# Tuning a minibinder against a Pseudomonas sugar kinase

The starting design is a helical minibinder of 73 residues that finds no reliable predicted position on its target, a sugar kinase from the Pseudomonas syringae group. All structures here are computed, and every outcome comes from scoring their interfaces, not from measurement.

The target, possibly a single domain of the kinase: MNNSPAVKDFQDVLKAAAVQFLQRHHAEHLTYDYHLRERATLFLTSGFNVVDHIASRIVDLAVSDITAICDRQRIDTAGSTSTHAVIVDPETGTAWAIPVSLIFERIVGSIDCTRYRVTNT

The starting binder: SNFSREEIEEIIRIKILLIDQLLRAAGRPAGIAPSISIEEVDADPNLSDEDRRILRSLIRRLRELERELRRMQ

Here is the predicted structure of the unmutated complex.
Amino acid sequence: MNNSPAVKDFQDVLKAAAVQFLQRHHAEHLTYDYHLRERATLFLTSGFNVVDHIASRIVDLAVSDITAICDRQRIDTAGSTSTHAVIVDPETGTAWAIPVSLIFERIVGSIDCTRYRVTNT
Amino acid sequence: SNFSREEIEEIIRIKILLIDQLLRAAGRPAGIAPSISIEEVDADPNLSDEDRRILRSLIRRLRELERELRRMQ
């Protein structure tokens, strides 16, 4: 039975491992692109003797979980000002008011700034 | 190897977690997964033949990874 409790538990653990792999390596890529997904699939097949189509499906589920987490984290546009961004984590209910100057100093001014999209505006 | 030291450590942790889940389902106490031998698995009457096969494979591969990690020192 592919849906037994033991099989489901293994797939859930492997999905968590795929999430960690993707998050650890995404900084080496611009997005969770085809190449990063292929690396994660190889991590599962080579590390855990998982057949390719199962590993690929687990990676797809892991990307979906990461995307759902990222899409839930919000800027509170009503609470934000031109100098402070209010960031909300709806999982915890926590909100932070972050000075835009700090974002500029720590994010835009960092050596990793090439990972961020420059807009025309 | 094809994996970094950090990746090998992560694979080891995950294999220990999988071994622990199978052993706990068979009524074994927590904490024995890092040290359990194939001989102990083969001797356990509460494991199904399928669980024994899975556990043997996990333990064998885990020990190979541990040896690889030591060689990277």
């Amino acid at each position: 039975m592919n849906n037994s409790p033991a099989v489901k538990d293994f797939q859930d653990v492997l999905k968590a491992a795929a999430v960690q792999f993707l998050q650890r390596h995404h900084a080496e890529h611009l997005t969770y692109d085809y190449h990063l997904r292929e690396r994660a699939t190889l991590f599962l097949t080579s590390g855990f003797n998982v057949v390719d189509h199962i590993a690929s499906r687990i990676v797809d589920l892991a990307v979906s979980d990461i995307t759902a987490i990222c899409d839930r984290q919000r800027i509170d546009t009503a609470g934000s000002t031109s100098t402070h961004a209010v960031i909300v984590d709806p999982e915890t209910g926590t909100a932070w008011a972050i000075p835009v100057s700090l974002i500029f100093e720590r994010i835009v001014g960092s050596i990793d700034c090439t990972r961020y999209r420059v807009t025309n505006t | 190897s094809n994996f970094s030291r950090e990746e090998i450590e992560e694979i080891i942790r995950i294999k220990i977690l999988l071994i622990d889940q199978l052993l706990r389902a068979a009524g074994r106490p927590a904490g024995i997964a890092p040290s359990i031998s194939i001989e102990e698995v083969d001797a356990d009457p509460n494991l199904s033949d399928e669980d024994r096969r899975i556990l043997r494979s996990l333990i064998r591969r885990l020990r190979e990874l541990e040896r690889e990690l030591r060689r990277m020192q």

Each round alters the working design, the best one so far. Target residues are always identified as such; all others belong to the binder.

## The N-terminal loop and helix 1

Round 1 makes F3L in the N-terminal loop, and the variant scores below the starting design. Neither version docks convincingly, so contacts cannot explain the cost of losing the aromatic ring.

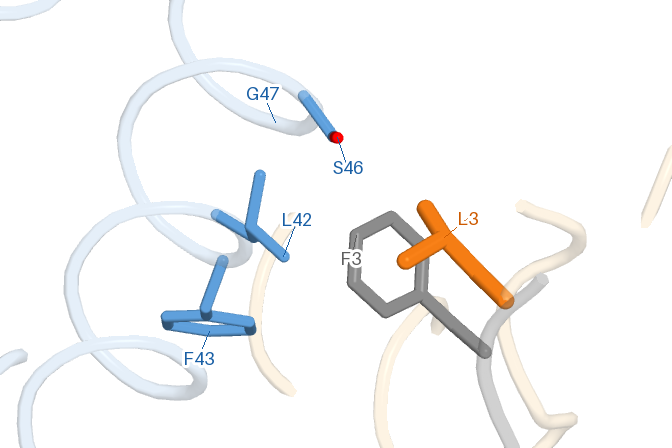
F3L beside target L42, F43, S46 and G47, with the old side chain gray, the new one orange and target residues blue. Dashes in these pictures mark polar contacts in a single prediction; the text goes by what most predictions agree on, which may be fewer bonds.

Round 2 tries I11V in helix 1, and the predicted effect is negative. Valine is branched like isoleucine but one carbon smaller. With the placement still uncertain, no particular contact can be blamed, and the starting design stays.

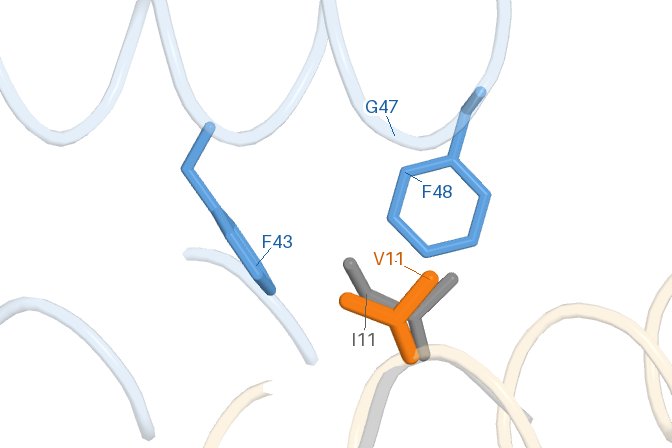
I11V with target F43, G47 and F48.

Round 3 makes E7D, also in helix 1, and ranks far higher. The binder now settles into a defined position, where D7 rests against target F21, H25 and F43, forms a salt bridge with target R24 and hydrogen-bonds to target H25. Aspartate keeps glutamate's charge on a shorter side chain, which plausibly puts the carboxylate at a better distance from these polar partners. E7D enters the working design.

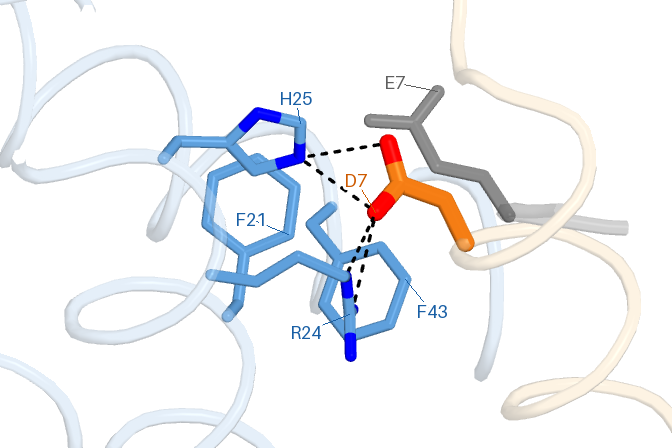
E7D among target F21, R24, H25 and F43.

## Helix 3 and the later turns of helix 1

Round 4 puts L65F in helix 3, leaving the ranking about the same. L65 has no consistent partner, whereas the larger ring reaches target G47. Elsewhere, I14 gains target A17 and K15 gains target F48, while F3 loses target L42. These shifts may offset one another, and the change is not kept.

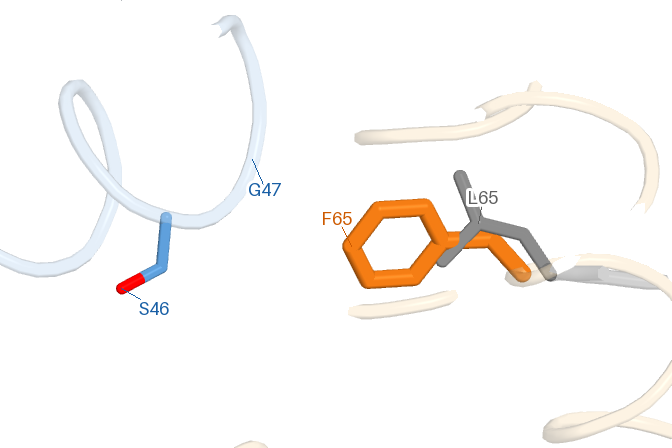
L65F near target S46 and G47.

Round 5 introduces I16R in helix 1 and scores about level with the working design. Neither side chain engages the target steadily, which probably explains why a charge can replace a hydrophobic group here. I16 stays.

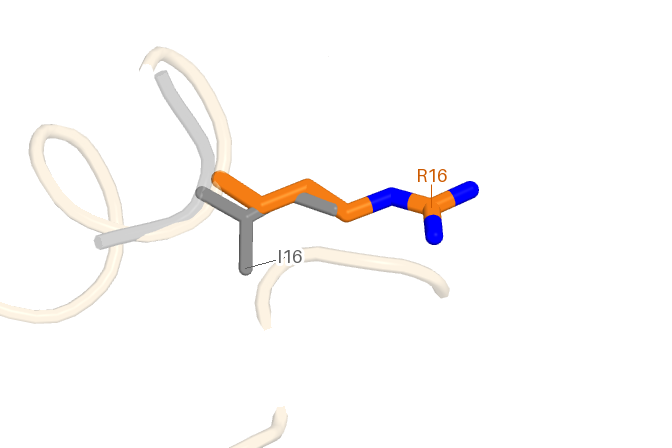
I16R, with no target residue close enough to draw.

Round 6 combines K15N/L22F/R28Y and is predicted to destabilize the complex. In helix 1, N15 keeps lysine's hydrogen bond to the backbone of target G47 and adds packing against target F48, while F22 newly reaches target A6. Loop position 28 has no lasting contact before or after.

I14 and L18 also pick up target A17 and V13, respectively, but D7 loses its packing against target H25 and F43, and E10 leaves target A17. The losses around these acids may outweigh the gains, though no single change can be blamed. All three are dropped.

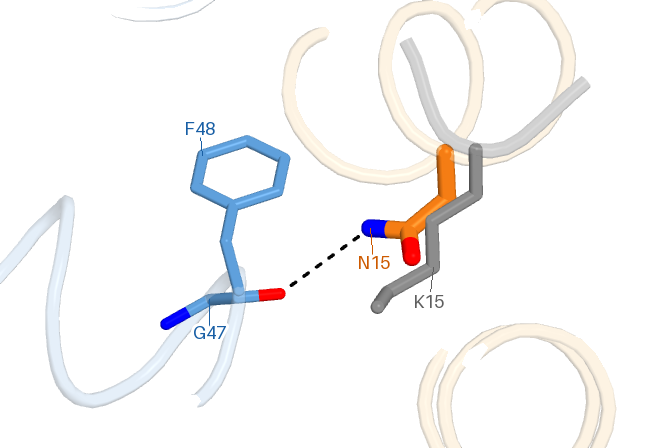
K15N with target G47 and F48.

## Around target F43 and R24

Round 7 makes F3I/E10K/I11T, and the predicted effect is strongly negative. In the working design, F3 nestles among target F21, L42, F43 and S46. E10 pairs with target R24 and touches target A17 and F43, while I11 covers target F43, G47 and F48. The variant has no dependable placement. It removes a ring, reverses a charge and puts a hydroxyl in a hydrophobic patch, any of which could be responsible.

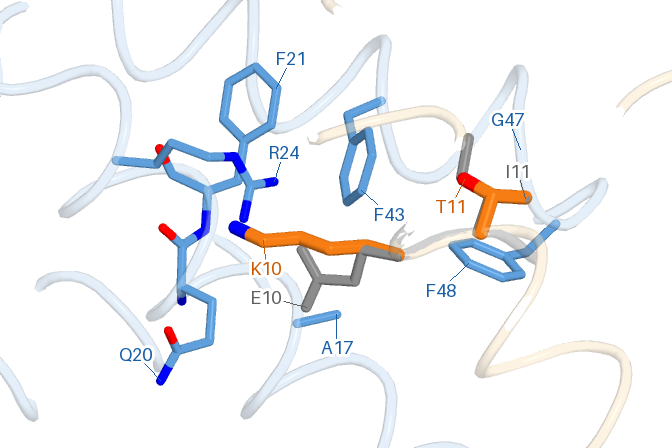
E10K and I11T, laid onto the earlier design's pose, near target A17, R24, F43 and F48.

Round 8 tests F3N alone, which scores far below the working design. The binder no longer docks reliably. A small polar amide presumably cannot replace phenylalanine's broad nonpolar surface against target F21, L42 and F43. Since leucine also ranks lower in the starting design, the ring's size or shape may matter as well as its hydrophobicity.

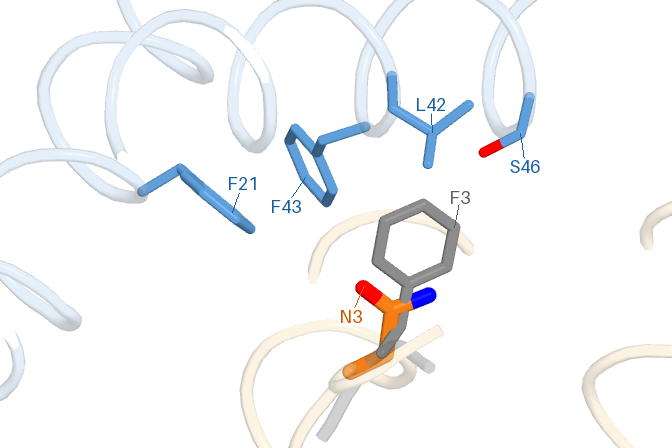
F3N beside target F21, L42, F43 and S46.

Round 9, I11R, is predicted to destabilize the complex greatly. Isoleucine's fit against target F43, G47 and F48 gives way to an uncertain placement. Arginine is long and its charge is costly to bury, so it likely suits this nonpolar surface poorly. Together with I11V, this suggests that the site needs a hydrophobic side chain of sufficient size.

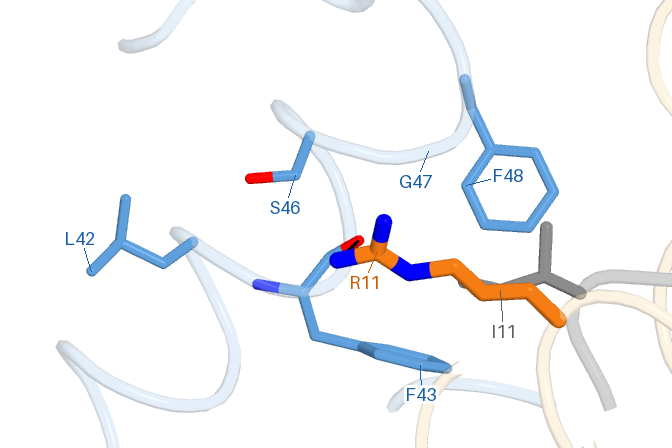
I11R with target L42, F43, S46, G47 and F48.

Round 10 applies D7E/I14L/R61Q and ranks far lower. Beforehand, I14 lies against target V13 and F48, and R61 in helix 3 only grazes target S46. Afterward, the binder has no settled position. Undoing E7D is the natural suspect, given round 3, but the other changes may contribute.

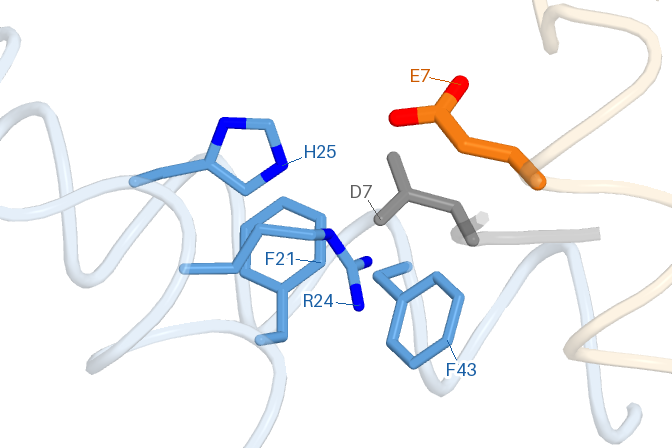
D7E among target F21, R24, H25 and F43.

Round 11 tries D7W, with a large negative predicted effect. The defined docking disappears. Although target F21 and F43 offer aromatic neighbors, tryptophan cannot form the salt bridge to target R24 and may be too bulky. With glutamate also disfavored, position 7 appears to need both a negative charge and a short reach.

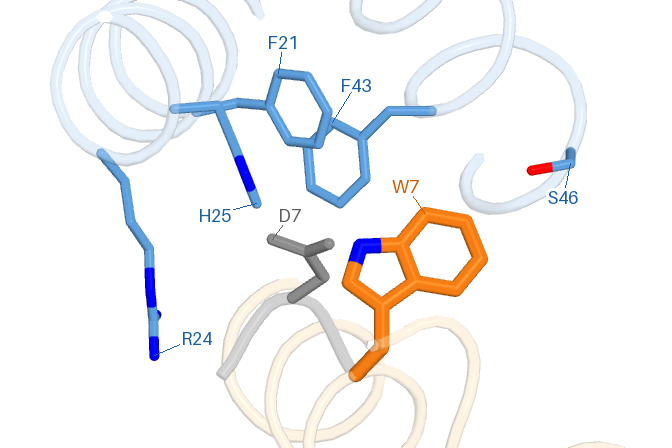
D7W near target F21, R24, H25, F43 and S46.

Round 12 makes E10R and scores far below the working design. Glutamate's salt bridge to target R24 is no longer possible, and the binder cannot be placed with confidence. Repulsion between the two arginines is a likely cause, and similar repulsion could affect the lysine in round 7.

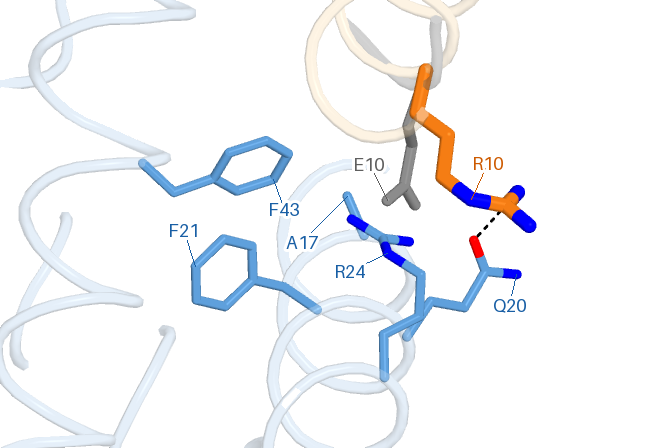
E10R with target A17, Q20, F21, R24 and F43.

In round 13, E6F near the start of helix 1 ranks lower. Both side chains lie against target R24, but in the variant F3 loses target L42. Glutamate may also complement the arginine's charge without forming a salt bridge, which phenylalanine cannot do. The working design still carries only E7D.

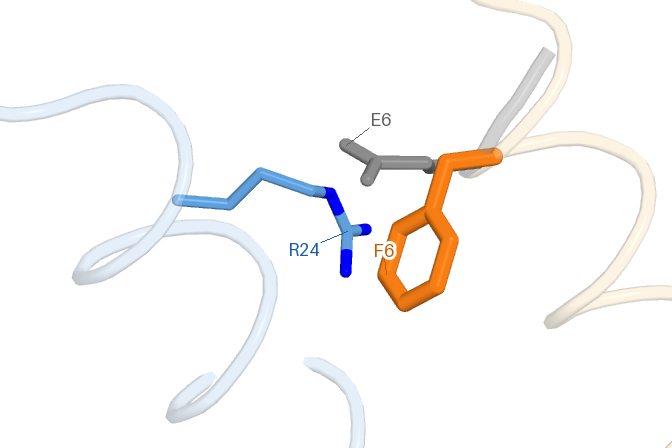
E6F beside target R24.

## Along the face of helices 1 and 3

Round 14 combines I14V/Q21I/L65F and is predicted to stabilize the complex. V14 keeps target F48 and exchanges target V13 for A17. Where Q21 merely brushes target A6, I21 sits against target A6, D9 and F10, extending the packing along helix 1. F65 again reaches target G47.

Nearby, K15, L18 and L22 gain target F48, V13 and F10, respectively. Toward the N-terminus, F3, D7 and E10 lose target L42, F43 and A17, in that order. L65F alone makes little difference in round 4, so the helix 1 changes probably matter, separately or in concert with it. All three are carried forward.

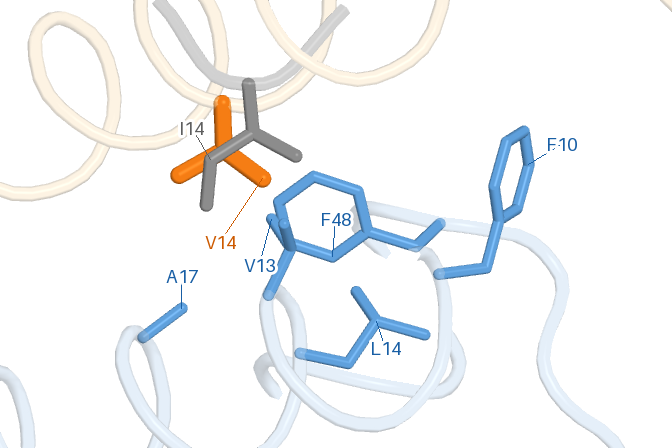
I14V among target F10, V13, L14, A17 and F48.

Round 15 makes S4R/R61L/F65M and ranks far lower. In the loop, S4 only skims target H25; R4 leans on it and forms a salt bridge with target E28, but also approaches the like charge of target R39. In helix 3, L61 loses arginine's hydrogen bond to the backbone of target S46, and M65 loses the ring's contact with target G47. Repulsion, a loosened helix 3 or both could outweigh the new salt bridge. None of these changes is kept.

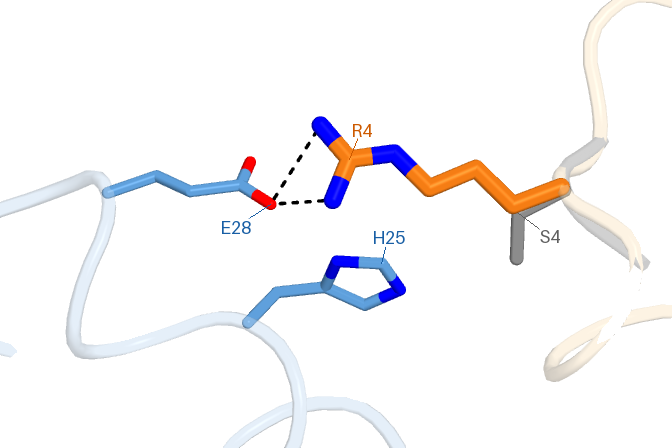
S4R with target H25 and E28.

Round 16 repeats E10R on the current working design, and the predicted effect is negative. This time the binder stays docked, perhaps helped by the packing added in round 14. The salt bridge to target R24 and the contact with target F43 are gone, and R10 lies directly against target R24. This meeting of like charges supports the reading of round 12, and E10 stays.

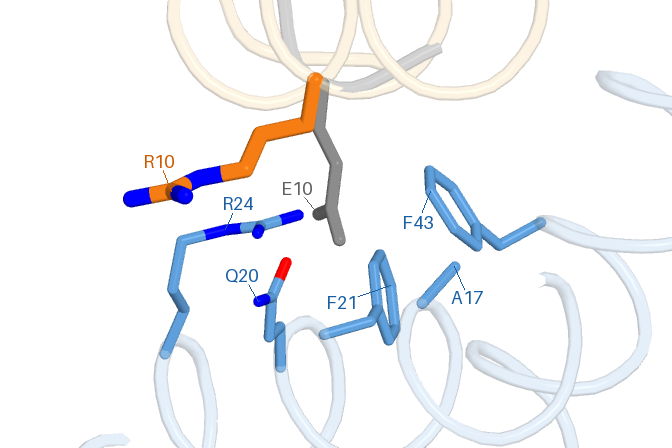
E10R near target A17, Q20, F21, R24 and F43.

## Around target G47 and F48

Round 17 tests K15N alone and scores above the working design. Both residues hydrogen-bond to the backbone of target G47 and touch target F48; the only added contact is between F65 and target S46. The contacts therefore explain little, though a short neutral amide may make the same bond at less cost than a flexible, charged lysine. K15N is kept. Its presence in round 6 shows that a combination's outcome need not apply to each of its changes on another design.

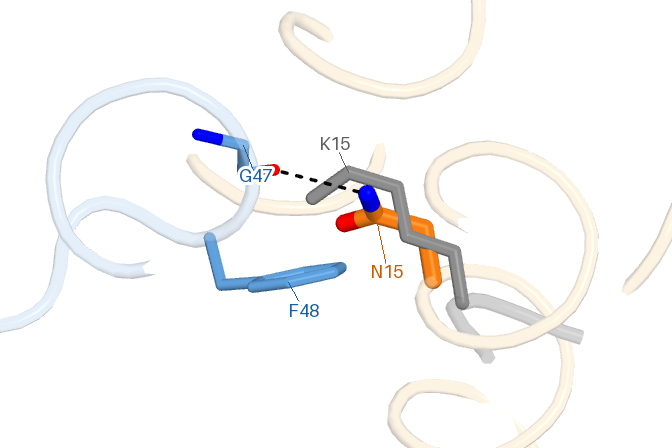
K15N beside target G47 and F48.

Round 18 introduces F3H/N15G/L18Y and is predicted to destabilize the complex severely. Beforehand, F3 touches target F43 and S46, N15 bonds to target G47, and L18 fits against target F10, V13 and F48. The variant has no trustworthy placement. Histidine is more polar than phenylalanine, glycine removes the amide and tends to weaken helices, and tyrosine may crowd leucine's site, but their effects cannot be separated.

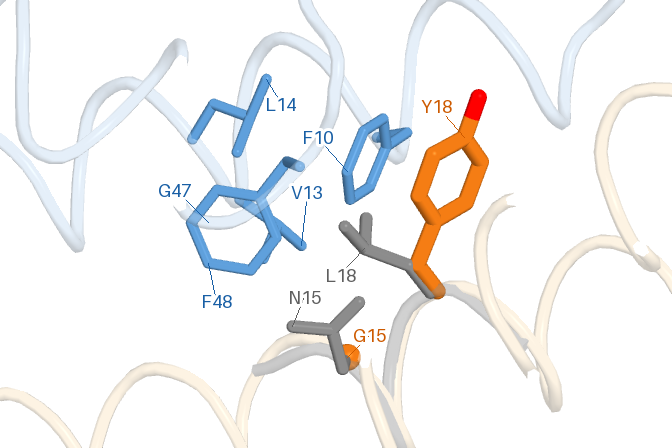
L18Y and N15G with target F10, V13, L14, G47 and F48.

## The whole interface

The best design is that of round 17, carrying E7D/I14V/K15N/Q21I/L65F. It ranks far higher than the start, and its interface is confidently predicted.

Its sequence: SNFSREDIEEIIRVNILLIDILLRAAGRPAGIAPSISIEEVDADPNLSDEDRRILRSLIRRLREFERELRRMQ

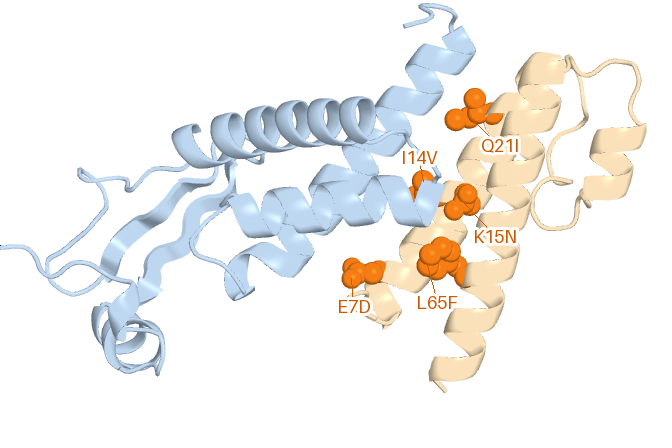
The final complex, with the target pale blue, the binder pale orange and side chains that differ from the start as orange spheres.

Against this target, the predictions favor a binder whose helix 1 presents acids followed by a hydrophobic stripe. A short aspartate at 7 meets target R24 and H25, with glutamates at 6 and 10 also around that arginine. Phenylalanine at loop position 3 and isoleucine at 11 cover target F43. Aliphatic residues at 14, 17, 18, 21 and 22 continue across target F48, V13 and F10, although their individual contributions are untested.

At 15, the predictions prefer asparagine to lysine for bonding to the backbone of target G47. Helix 3 adds modelled hydrogen bonds from S57 and R61 to target N49 and from R61 to the backbone of target S46, with F65 packed alongside. The changes to avoid, by these predictions, are a positive charge at 10, a longer or bulkier residue at 7, phenylalanine at 6, and smaller or more polar replacements at 3 and 11.